Substitutions in a minibinder against an NTF2 family protein

The target is a nuclear transport factor 2 family protein from Actinomycetes, possibly just one domain of it. The site combines a helix (including E45, F49, R52 and G53), strand and loop residues around M35 to L40, and a loop from R85 to L92. The binder is a helical protein of 90 residues.

Target sequence: MGDPMDYDGYIKTYNQGDDAATAQQYYTRDITITMPLGTLNGRDEVVGFLSRGHAGIPEELKPRMVLQSEEHILAELDIVLRAERGVPDHFLTPLVAGQEVTVRFFASYDLRSDRIAAFRLAWWPPAPPT

Starting binder: HKRPLTPAEEREKAYLLRLITFLLYVAGDPDEDLEAIIEVMEGLRELDPADLREVVAIIRAVRAGEGTKQEKFREIIRRIRRVIRRAAGR

Predicted complex (target, then binder):
């Protein structure tokens, strides 16, 4: 067994906003990310998706509770979105330019060595209707 | 002047627009595709649910086919623009 995955380091790197650097350091090449609307497959698809989602919408992850074992992480987080542009049809919640929104997430991660190999996301409460 | 959508149709339209945004974010390349996505989403907001369901089917079919990611994205955008033009004509 190698060193455990550094979840605090992952969060710090993610919050710096360099999605490619985050993926290179903390995700396996074959990572999958499952969300209610669909699944992202592979590091390249994840980086592309996040980069488009973060364009003009800075995101900050704030973990509330993290349970970690050798092969798994369970986390409850607040995700703060600070929209600089409007995205009325944003996949998480409608966004208006200048809006700050907090969404509560629950994430279940599968680890391989010191990297995330898969994670599944759900958020609560559901995005409000527009 | 089109008829108002029922509340159920409005809910479906909202869901389909969010789904299309998700699918286009997945389909596009990181560098330059966001502007095209923004542009087509503006047009798509004028469409009824039947047309939006067609758009979802287009994205999924092109993604499942052959070609580079960039070729597929360009084809997706081209076909979406055609749906938007068709809807504007009727």
């Amino acid at each position: 067994m190698g060193d455990p995955m550094d979840y605090d380091g992952y969060i710090k790197t993610y919050n710096q906003g360099d999605d490619a650097a985050t993926a290179q350091q903390y995700y396996t090449r074959d990572i999958t990310i499952t969300m209610p609307l669909g699944t992202l497959n592979g590091r390249d698809e994840v980086v592309g998706f996040l980069s488009r989602g973060h364009a003009g919408i800075p995101e900050e992850l704030k973990p509330r509770m993290v349970l970690q074992s050798e092969e798994h992480i369970l986390a409850e987080l607040d995700i703060v979105l600070r929209a600089e542009r409007g995205v009325p049809d944003h996949f998480l919640t409608p966004l208006v330019a200048g809006q700050e929104v907090t969404v509560r997430f629950f994430a279940s991660y599968d680890l391989r060595s010191d990297r995330i190999a898969a994670f599944r996301l759900a958020w609560w409460p559901p995005a409000p209707p527009t | 002047h089109k008829r108002p959508l029922t509340p159920a149709e409005e809910r479906e339209k909202a869901y389909l627009l969010r789904l299309i945004t998700f699918l286009l974010y997945v389909a596009g390349d990181p560098d330059e595709d966001l502007e095209a996505i923004i542009e087509v989403m503006e047009g798509l907001r004028e469409l009824d649910p039947a047309d939006l369901r067609e758009v979802v089917a287009i994205i999924r079919a092109v993604r499942a086919g052959e070609g580079t990611k960039q070729e597929k994205f360009r084809e997706i955008i081209r076909r979406i623009r055609r749906v938007i033009r068709r809807a504007a004509g009727r």

All structures and binding changes here come from computation, not experiment. Each variant is made from the current lead, initially the starting binder, and compared with it. Substitutions are always in the binder.

First comes R45K with K69I. Binder R45 forms a salt bridge with target D89 and rests on P88, while binder K69 sits near the like-charged target R52. With both in place, the binder is predicted to underperform the current lead. No reliable pose emerges, so the cause is unclear, though lysine may replace arginine poorly at D89.

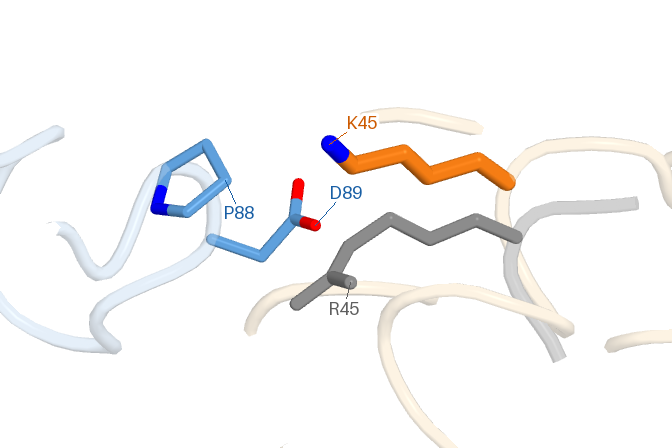
R45K beside target P88 and D89, with the old side chain gray, the new one orange and target residues blue. Dashes in these pictures mark polar contacts in a single prediction; some don't hold up in repeat predictions, and the text doesn't count them.

Next is L19V with G28Y. Binder L19 lies against target L37, and the backbone of G28 hydrogen bonds to target R52. This form is predicted to grip much less tightly. Its pose is uncertain, but valine has less reach, and tyrosine may strain a loop that suits glycine.

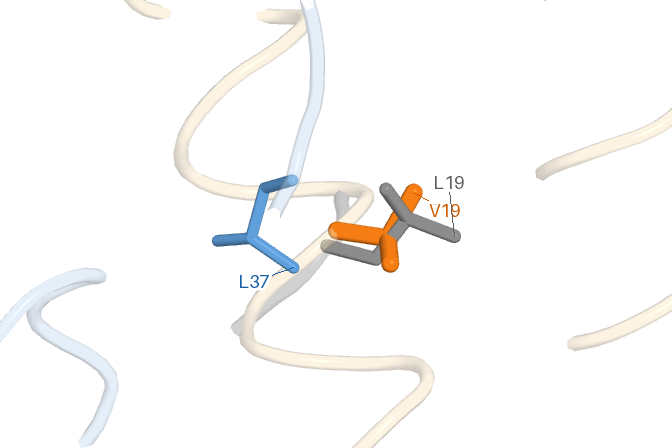
L19V near target L37, overlaid on the earlier design's pose.

Y25L and V26I alter neighbors in the binder's first helix. Y25 contacts target F49, R52, G53 and F91 and hydrogen bonds to R85, while V26 meets target L40, E45 and F49. The prediction is far looser binding. Without a dependable pose, neither substitution can be singled out.

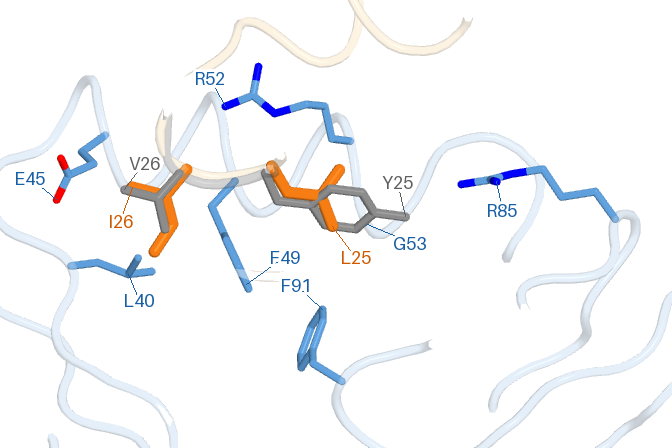
Y25L and V26I on the earlier design's pose, with target L40, E45, F49, R52, R85 and F91.

Y15N with Y25S replaces that same tyrosine and another that leans on target L37. With these in place, the modelled binder falls far short of the current lead. The pose is again unresolved, but small polar side chains would plausibly leave hydrophobic surface uncovered.

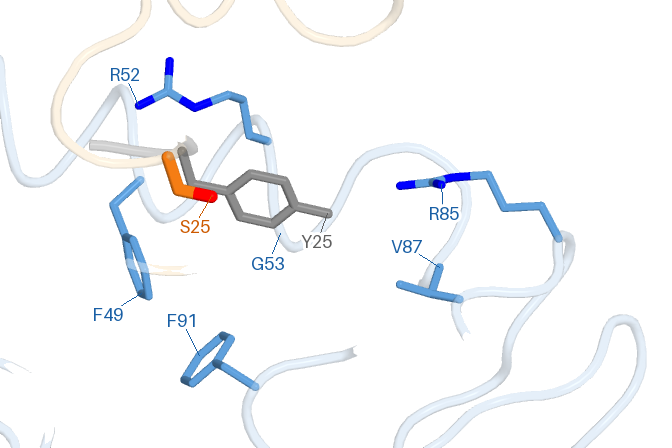
Y25S with target F49, R52, G53, R85 and F91.

Y25F removes the hydroxyl that bonds to target R85, and I38D replaces an isoleucine that only grazes that arginine. This form is predicted to grip more tightly and becomes the current lead. F25 keeps the ring's packing, and binder D38 forms a salt bridge with R85. A charged partner may suit R85 better than a hydroxyl does.

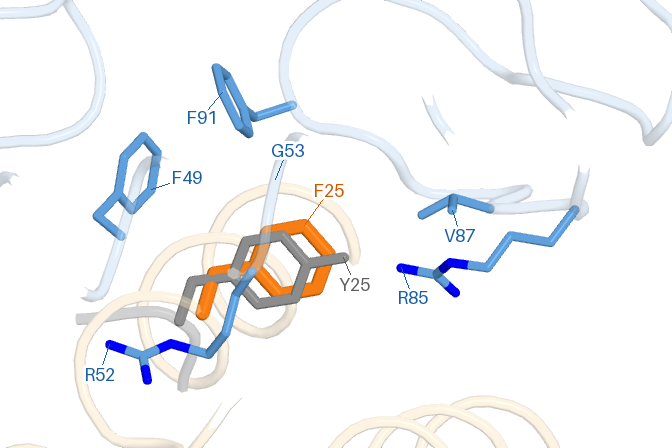
Y25F with target F49, R52, G53, R85 and F91.

P30T and I37E follow. Binder P30 rests on target S51, and I37 has no lasting contact in the current lead. Computed binding is tighter, so both carry forward. Binder T30 makes a backbone hydrogen bond to target R52 and E37 forms a salt bridge with it, although F25 stops packing on it. Either new polar contact could account for the gain.

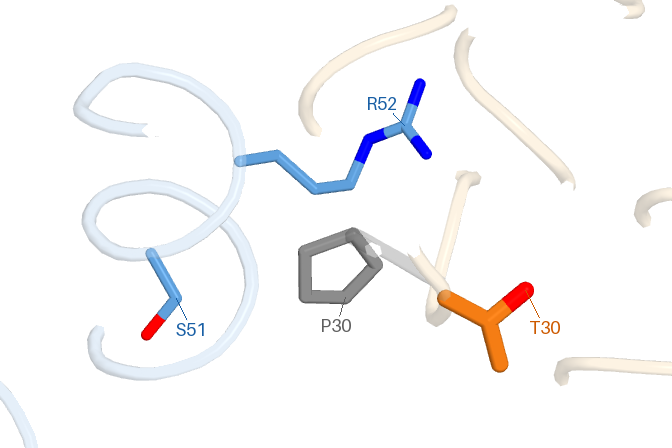
P30T beside target S51 and R52.

The next variant combines F22A and D29G. Binder F22 spans target M35, L37, G38, F49 and F91, while D29 brushes R52. With these substitutions, the binder is expected to underperform the current lead. A22 reaches only F91. Binder G29 gains a backbone hydrogen bond to R52 as F25 loses one, so the missing ring is the likelier cause.

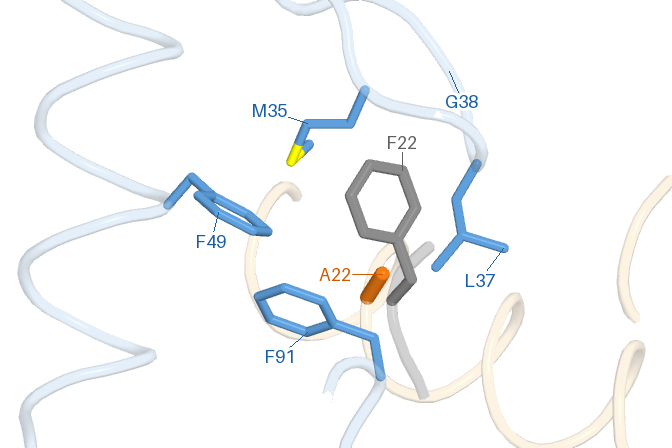
F22A with target M35, L37, G38, F49 and F91.

R11Q and R63M replace arginines that respectively touch target P129 and pair with target E45. This form is predicted to grip about as tightly, and the current lead stays. Neither new residue holds a steady contact, which suggests that these peripheral interactions contribute little.

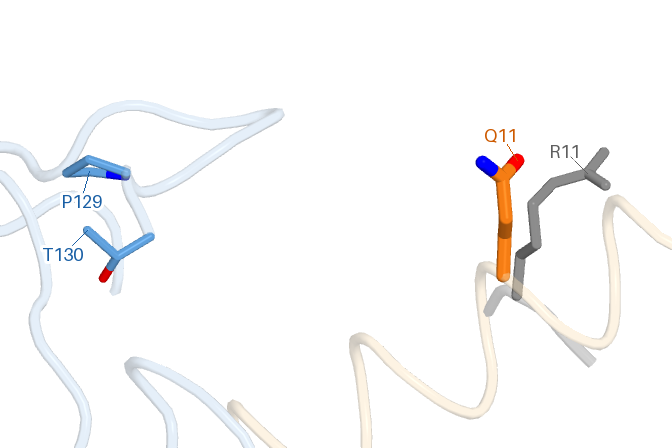
R11Q near target P129 and T130.

L24R comes with F25A. Both original residues hydrogen bond to target R52 through the backbone, and F25 also packs against F49, G53, H90 and F91. Predicted binding is far looser. A25 retains only F49, binder R24 puts positive charge beside R52, and T30 loses its bond there. Lost packing and repulsion probably both matter.

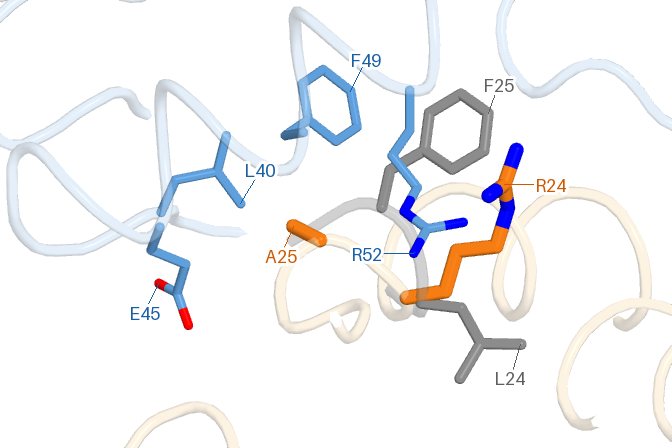
F25A and L24R with target L40, E45, F49 and R52, the old binder overlaid on the new pose.

Y15R with F22A changes the tyrosine on target L37 and the ring spanning M35 to F91. With this pair, the modelled binder does far worse than the current lead. Binder R15 finds no stable partner, and A22 hardly reaches target F49 and F91. The drop exceeds that of the earlier F22A variant, hinting that Y15 contributes too.

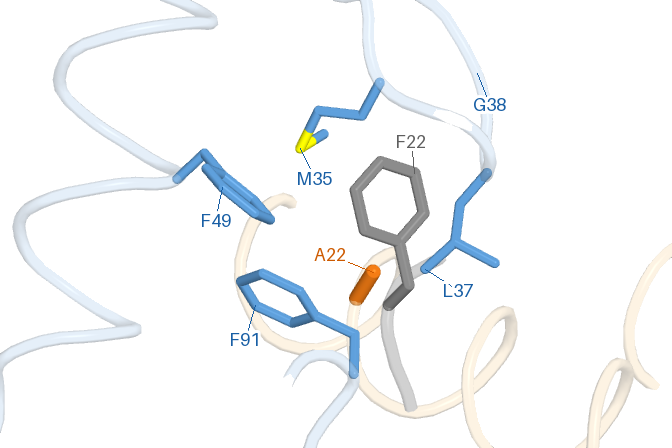
F22A facing target M35, L37, G38, F49 and F91.

F22T alters that ring again, alongside M41Y at a methionine resting on target D89. This form is predicted to grip much less tightly. Binder Y41 adds packing on target P88 and a hydrogen bond to D89, but T22 keeps only F49, and L19 leaves target L37. Extra contacts at the edge apparently cannot replace the central ring.

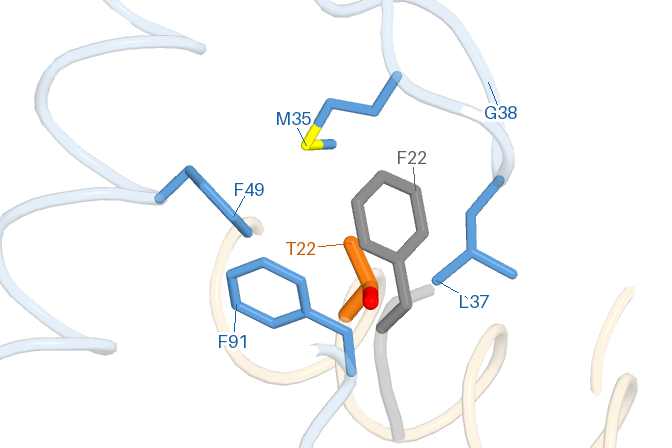
F22T with target M35, L37, G38, F49 and F91.

Next are T21L and F25Y. Binder T21 packs on target D89 and hydrogen bonds to its backbone, while F25 lies against target F49 and F91. Computed binding is on par with the current lead, which stays. L21 keeps the packing without the bond, and Y25 regains its bond to target R85. The substitutions may both be mild, or they may offset each other.

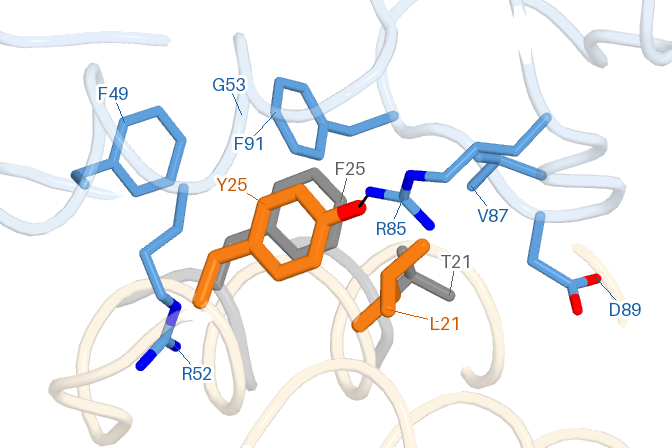
F25Y and T21L with target F49, R52, R85, D89 and F91.

T21L, at the threonine bonded to target D89, is then paired with G28P, at a glycine skimming target R52. With both present, the binder is predicted to fall far behind. L21 still touches D89 and P28 still skims R52, but binder T30 loses its bond to R52, and L34 leaves target R85. Since T21L was just tolerated, proline distorting the loop is the likelier explanation.

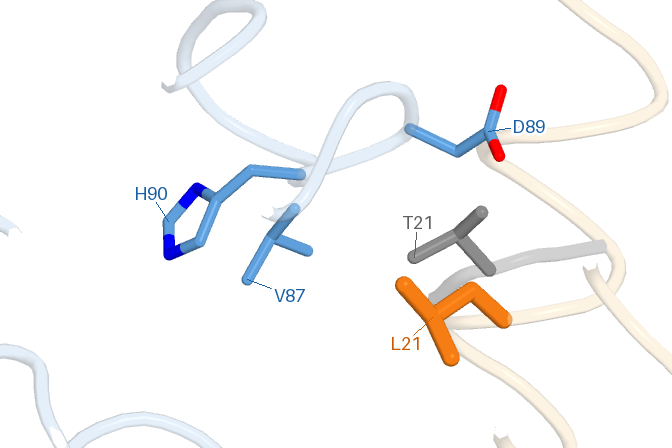
T21L beside target V87, D89 and H90.

F25Y with E37W changes the ring on target F49 and the glutamate paired with target R52. This form is expected to grip less tightly. Y25 still packs well but lacks the backbone bond to R52, and W37 only grazes target R85 and V87. F25Y was tolerated earlier, so suspicion falls on the lost salt bridge.

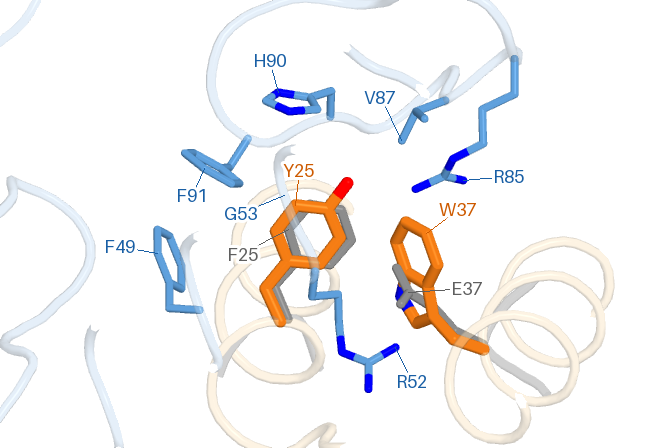
F25Y and E37W with target F49, R52, R85, V87 and F91.

D29F and D33E replace two aspartates at the fringe of target R52. The prediction is far looser binding. F29 makes only glancing contact and E33 nothing steady, while binder T30 loses its bond to R52 and L34 leaves target R85. The aspartates' own contacts do not explain so large a drop, though loop shape or nearby charge might.

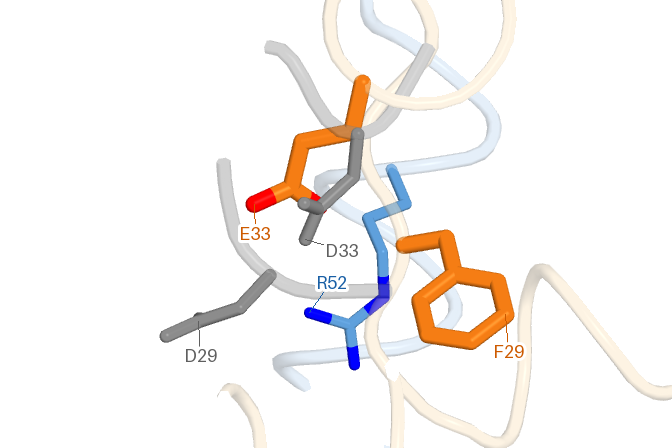
D29F and D33E near target R52, the old binder overlaid on the new pose.

F25L changes the ring on target F49, G53, H90 and F91, and F73Y changes a residue with no steady target contact. With these in place, the binder is predicted to outbind the current lead, and both are kept. L25 packs on F49, G53, F91 and now R52, while Y73 stays off the interface. Leucine may fit better, or Y73 may act through the fold. The earlier Y25L setback therefore probably reflects V26I or the different background.

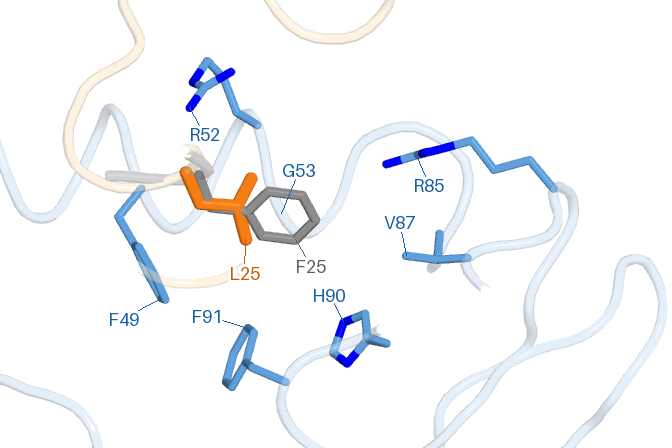
F25L with target F49, R52, G53, H90 and F91.

L25G and D29K replace that leucine, nestled between target F49 and F91, and the aspartate brushing R52. This form is predicted to grip far less tightly. G25 scarcely meets F49 or R52, binder K29 lies against R52, and D38 loses its salt bridge to target R85. Glycine probably leaves a hole and weakens the helix, and lysine adds unwelcome positive charge.

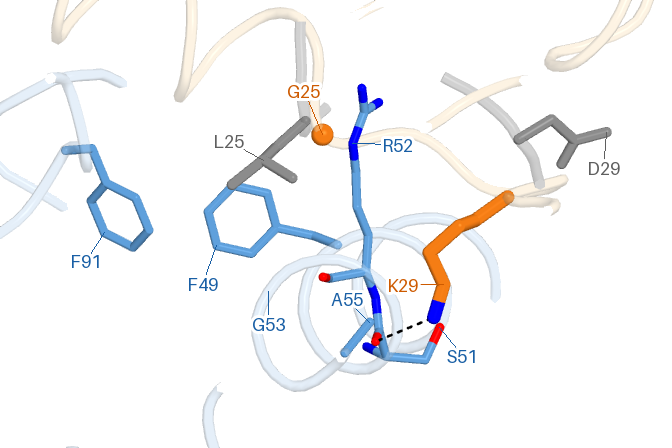
L25G and D29K with target F49, S51, R52, G53 and F91.

F22V with D29G revisits the ring spanning target M35 to F91 and the aspartate near R52. Modelled binding is far looser. V22 holds L37, F49 and F91 but misses M35 and G38. Binder G29 gains a backbone bond to R52, while L24 and L25 lose theirs. As with alanine and threonine, valine seems too small here.

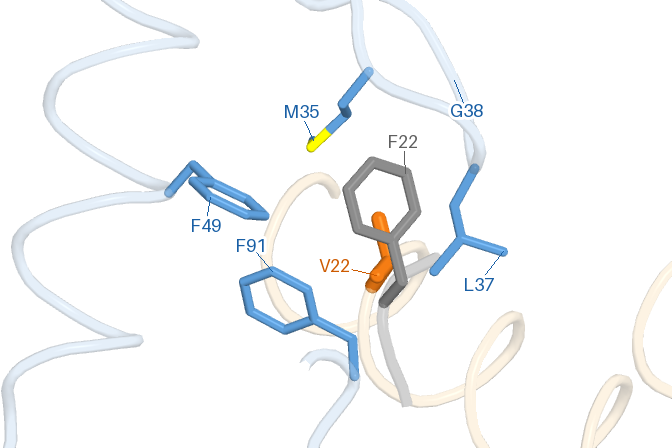
F22V with target M35, L37, G38, F49 and F91.

The best design overall is the F25L and F73Y variant, which differs from the start by Y25L, P30T, I37E, I38D and F73Y. It is predicted to bind far better than the starting binder, with a confidently modelled interface.

Final binder: HKRPLTPAEEREKAYLLRLITFLLLVAGDTDEDLEAEDEVMEGLRELDPADLREVVAIIRAVRAGEGTKQEKYREIIRRIRRVIRRAAGR

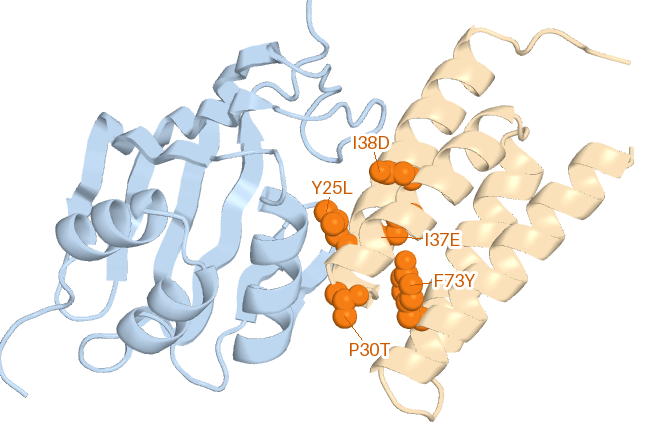
The final complex, with the target pale blue, the binder pale orange and side chains that differ from the start as orange spheres.

For this target, the predictions favor a hydrophobic center with acidic residues beside it. Binder position 22 wants a large ring to cover target M35, L37, G38, F49 and F91. Position 25 wants a substantial hydrophobic side chain, with leucine, phenylalanine and tyrosine all workable. Binder E37 and D38 supply negative partners for target R52 and R85, and T30 accompanies a gain. Binder Y15, L19, V26 and R45 are worth keeping, while R11 and R63 look replaceable. Since substitutions come in pairs, each assignment is an inference.

The predictions disfavor small side chains at binder positions 22 and 25, positive charge near target R52, and bulky or rigid replacements at binder G28 and D29.